Client: My target is methylated-DNA--protein-cysteine methyltransferase from Passeriformes: MGFDKDFEKQVVLLSPLGRMEISGCDKGVHEIKLPKPSVCEGAEELPEPLQQCTAWLRAYFCEPASTGTLPLSALSLCLADSFTRQVLWTLLNDVKFGEAVSYKQLADLAGNGRAARAVGGAMRSNPIPIIIPCHRVIRSSGDSGNYGGGQPMKEWLLCHERLQKEKLAQGGRC

The starting design is a 63-residue minibinder: SPLSREEREAEMILFARMYLRQFKETKSRRMREFQREMAEDILKYVRFPHFKREADRILEEMQ

How does it sit?

Consultant: Every structure and outcome here comes from computational prediction, not measurement. Two binder helices lie against a target loop and its neighbouring helices. On the first, E11 pairs with target R58, while M12, F15, M18 and Y19 cover the target stretch from L14 to L17. M18, Y19 and Q22 meet target W156, and R21 and E25 rest against target L163.

On the second helix, M31 and F34 cover the area around target P152, Q35 hydrogen-bonds to target W156, and M38 touches target L17.

Client: What does E to A at position 11 do? The glutamate forms that salt bridge with target R58.

Consultant: Computed binding goes down sharply, and the binder has no reliable placement. Alanine has neither the charge nor the reach to pair with arginine, which suggests the bridge is an anchor.

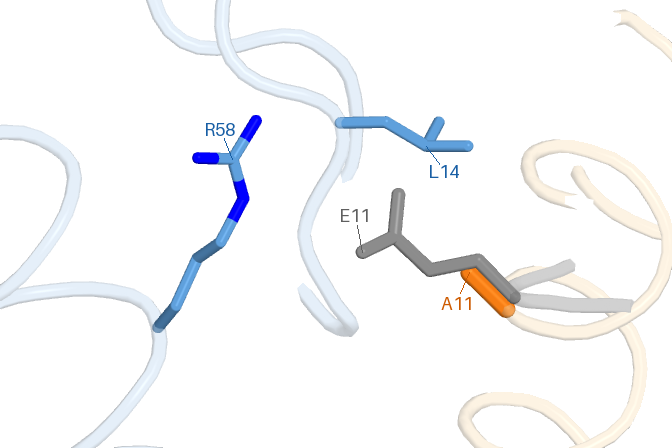
E to A at position 11 near target L14 and R58, with the old side chain gray, the new one orange and target residues blue. The close-ups each come from a single predicted structure, whose polar contacts are dashed; the description keeps to bonds found in a majority of the models.

Client: And Q to N at position 22 with Q to H at position 35? Both glutamines hydrogen-bond to target W156, Q22 to its backbone while lying against it and target C159.

Consultant: There is a large drop in computed binding, with no dependable pose to inspect. Asparagine may be too short to reach that backbone, but either substitution could be responsible.

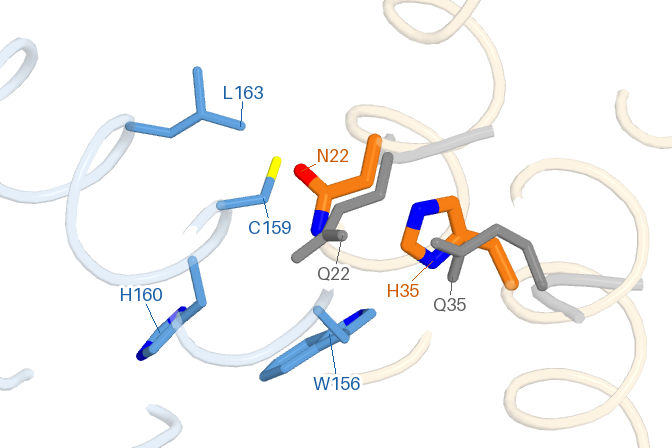
Q to N at position 22 and Q to H at position 35, with target W156, C159, H160 and L163.

Client: What about L to M at position 3 with R to I at position 21? L3, in a loop, grazes target R58, and R21 leans on target L163.

Consultant: Computed binding is essentially unchanged, so the starting design remains the incumbent, the best so far. M3 still grazes target R58, and I21 only brushes target L163. Neither contact seems to contribute much.

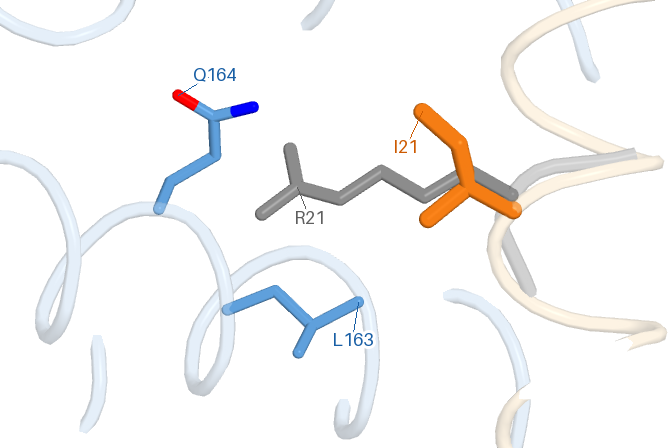
R to I at position 21, beside target L163 and Q164.

Client: M31 lies against target P152 and E155. How does M to F at position 31 fare?

Consultant: Computed binding goes down. The ring keeps both contacts and adds target W156, so the contacts don't explain the loss. Perhaps flexible methionine fits this surface better than a rigid ring.

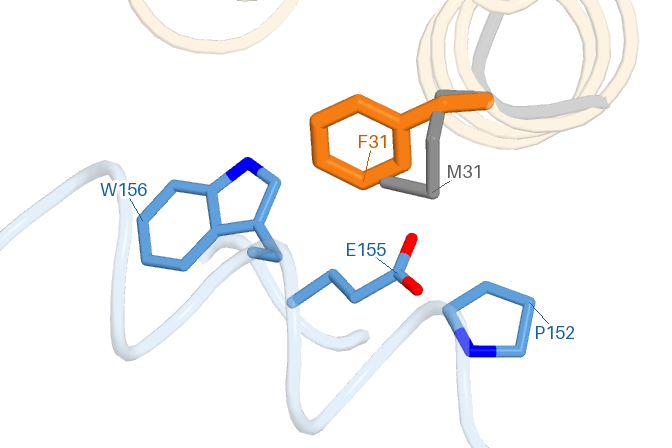
M to F at position 31, with target P152, E155 and W156.

Client: Take F to Y at position 15 with E to D at position 25. F15 covers target L14, S15 and P16, and E25 touches target L163.

Consultant: Computed binding goes up, and this design becomes the incumbent. Y15 keeps the ring's packing and adds a hydrogen bond to the backbone of target L14, while D25 has no lasting contact. Elsewhere, binder I42 settles against target P16, and Q35 loses its hydrogen bond to target W156. The new hydroxyl is a plausible cause, though the two substitutions aren't separated.

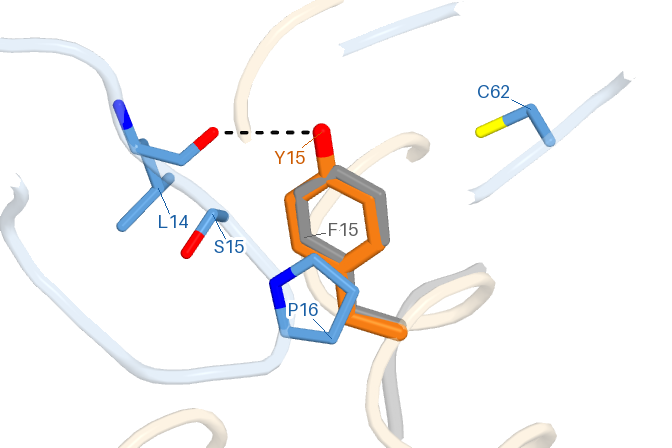
F to Y at position 15, with target L14, S15, P16 and C62.

Client: On that design, what about E to Y at position 11 with M to L at position 31? E11 pairs with target R58, and M31 meets target P152 and E155.

Consultant: Computed binding goes far down, leaving no trustworthy pose. Losing the charge at position 11 would fit the alanine result, although the branched leucine may also cost something.

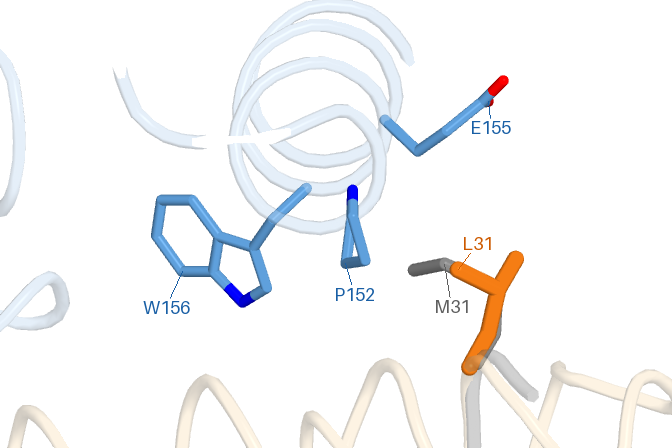
M to L at position 31, near target P152, E155 and W156.

Client: And E to D at position 11 with Y to E at position 45? E11 has its bridge to target R58, and Y45 rests on target V39.

Consultant: This pair sends computed binding up, and both substitutions join the incumbent. D11 keeps the bridge with a shorter side chain, and E45, on the second helix, forms another with target R19. Matching both arginines with acids probably helps, but neither substitution can take the credit alone.

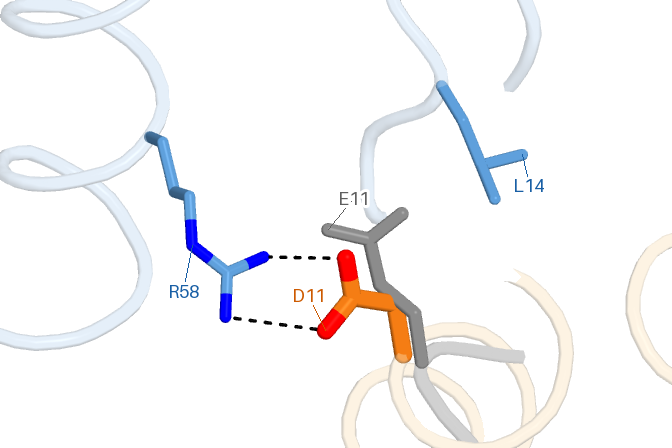
E to D at position 11, with target L14 and R58.

Client: Y15 now hydrogen-bonds to target R58 as well as holding target L14, S15 and P16. What happens with Y to R at position 15?

Consultant: Computed binding goes down steeply, and the binder's position becomes uncertain. The likely trouble is that arginine removes the ring covering the loop and brings a positive charge near target R58.

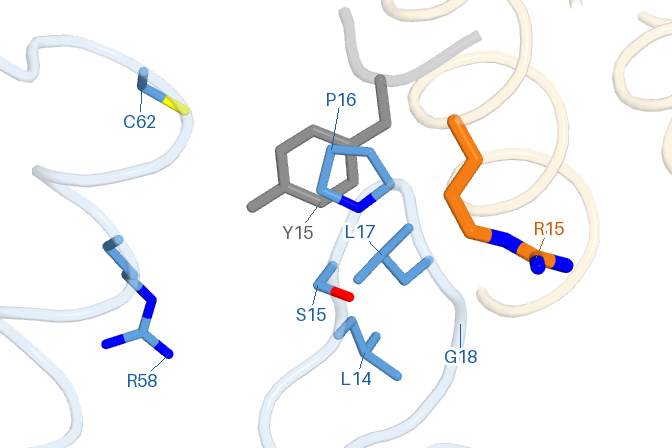
Y to R at position 15, with target L14 through G18, R58 and C62.

Client: How about F to V at position 34? The phenylalanine sits against target P152 and M153.

Consultant: Computed binding falls a long way, and no convincing pose emerges. Valine is hydrophobic too, but probably too short to span that patch, and its branching near the backbone is less suited to a helix.

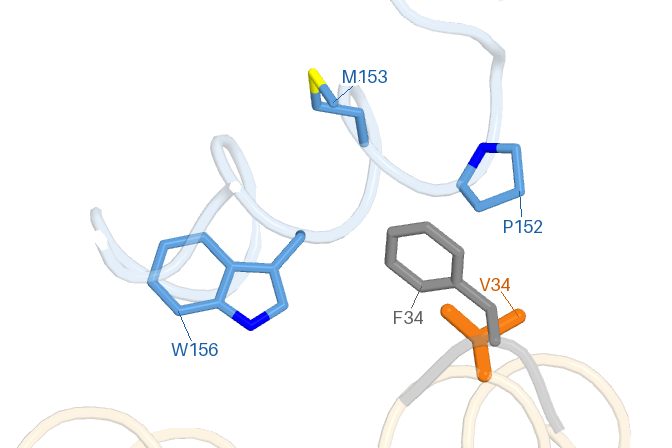
F to V at position 34, with target P152, M153 and W156.

Client: Consider M to Q at position 18 with Y to L at position 19. Both old residues touch target P16 and W156. M18 also meets target C62, and Y19 hydrogen-bonds to the backbone of target P16.

Consultant: Computed binding goes down heavily. Q18 trades methionine's packing for a hydrogen bond to the backbone of target F61, and L19 keeps its packing without the hydrogen bond. New contacts from binder Y15, F34 and I42 to target C62, L17 and L14, respectively, don't compensate. The cost could lie in lost hydrophobic cover, the lost bond, or both.

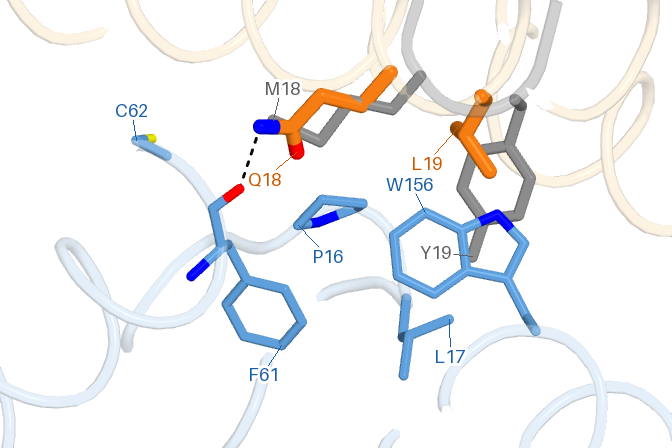
M to Q at position 18 and Y to L at position 19, with target P16, L17, F61, C62 and W156.

Client: What of L to V at position 14 with Q to K at position 35? The binder's L14 only skims target C62, as Q35 does target W156.

Consultant: Computed binding goes down. V14 makes no consistent contact, while K35 lies against target W156. That doesn't clearly explain the result; valine's weaker preference for helices or lysine's added charge might.

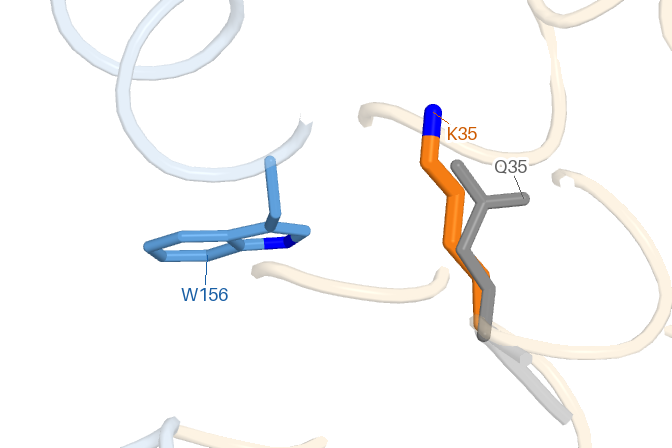
Q to K at position 35, beside target W156.

Client: And D to E at position 11 with F to M at position 34? D11 pairs with target R58, and F34 covers target P152 and M153.

Consultant: The loss in computed binding is large, with no reliable placement. Glutamate forms the bridge in earlier designs, so suspicion falls on losing the ring at position 34, as with valine, though this pair can't prove it.

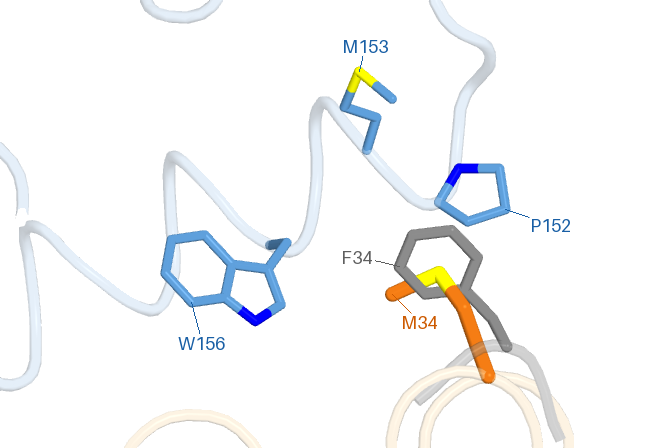
F to M at position 34, with target P152, M153 and W156.

Client: M31 touches target P152 and E155, and E45 pairs with target R19. What follows from M to N at position 31 with E to L at position 45?

Consultant: Computed binding goes down markedly, and the pose is unresolved. A short polar residue replaces a hydrophobic contact, and leucine cannot form a salt bridge, so either could be to blame.

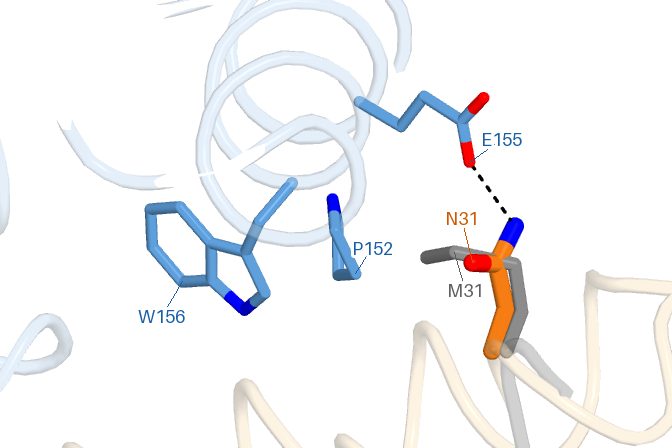
M to N at position 31, with target P152, E155 and W156.

Client: What about Y to F at position 15 with F to V at position 34? Y15 covers target L14 to P16 and hydrogen-bonds to target L14 and R58, while F34 meets target P152 and M153.

Consultant: Computed binding drops sharply, without a credible pose. Valine at position 34 does that by itself, so this design says little about the tyrosine's hydroxyl.

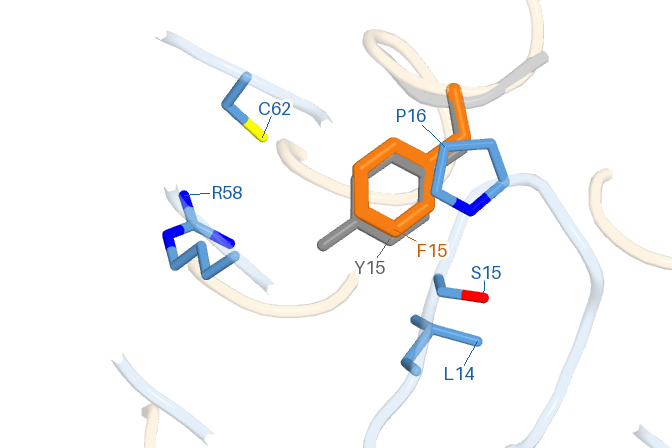
Y to F at position 15, with target L14, S15, P16, R58 and C62.

Client: And Y to H at position 19? The tyrosine lies against target P16 and W156 and hydrogen-bonds to the proline's backbone.

Consultant: Computed binding goes up, making this the incumbent. H19 keeps the backbone bond and the packing against target W156, and now hydrogen-bonds to that tryptophan too. Binder D25 gains a salt bridge with target R162, and M31 reaches target W156. Histidine's compact ring can both donate and accept hydrogen bonds, which may let it link the target's loop and helix while its neighbours settle closer.

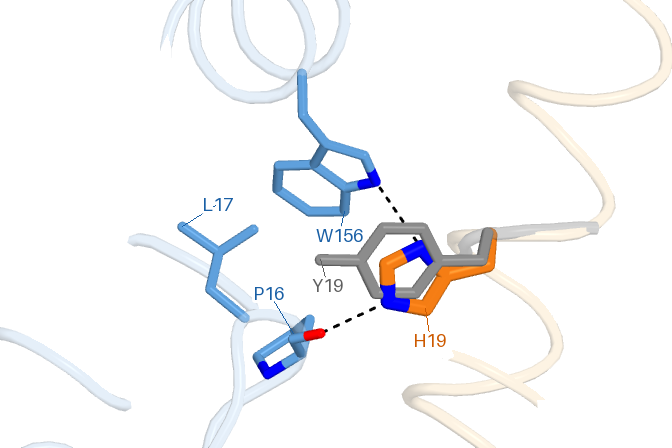
Y to H at position 19, with target P16, L17 and W156.

Client: How does Y to L at position 15 fare with M to N at position 18? Y15 covers target L14 to P16 and bonds to the backbone there, and M18 touches target P16, C62 and W156.

Consultant: Computed binding goes far down, and the binder has no settled placement. Both substitutions plausibly strip cover from around target P16, though their shares are unknown.

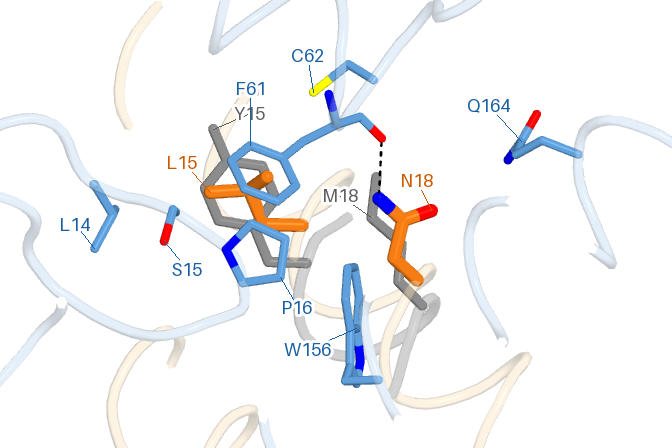
Y to L at position 15 and M to N at position 18, with target L14, S15, P16, F61, C62, W156 and Q164.

Client: Which design is best overall?

Consultant: This one, with computed binding far above the start: SPLSREEREADMILYARMHLRQFKDTKSRRMREFQREMAEDILKEVRFPHFKREADRILEEMQ

It carries E to D at position 11, F to Y at position 15, Y to H at position 19, E to D at position 25 and Y to E at position 45, and its interface is confidently predicted.

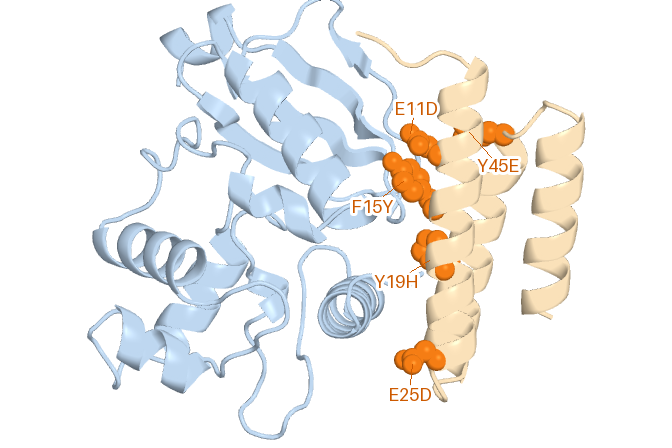
The whole final complex, with the target pale blue, the binder pale orange and side chains that differ from the start as orange spheres.

Client: So what does this target want from a binder?

Consultant: The predictions favor a packed centre with well-placed hydrogen bonds. Over the target's P16 loop and W156, that means tyrosine at binder position 15, methionine at 18, histidine at 19 and probably glutamine at 22. Around target P152, they favor flexible methionine at 31 and a full aromatic ring at 34.

Around that centre, they favor complementary charges: acids at binder positions 11, 45 and 25 face target R58, R19 and R162, and binder R30 faces target E155. The evidence is most direct for position 11, while positions 3 and 21 appear tolerant.

They disfavor removing the acid at 11, putting arginine at 15, putting phenylalanine at 31 or shrinking 34. Polar amides at 18 or 31 also look unfavorable, though that rests on paired substitutions. An extra contact alone is not enough: phenylalanine at 31 reaches target W156 and still lowers computed binding.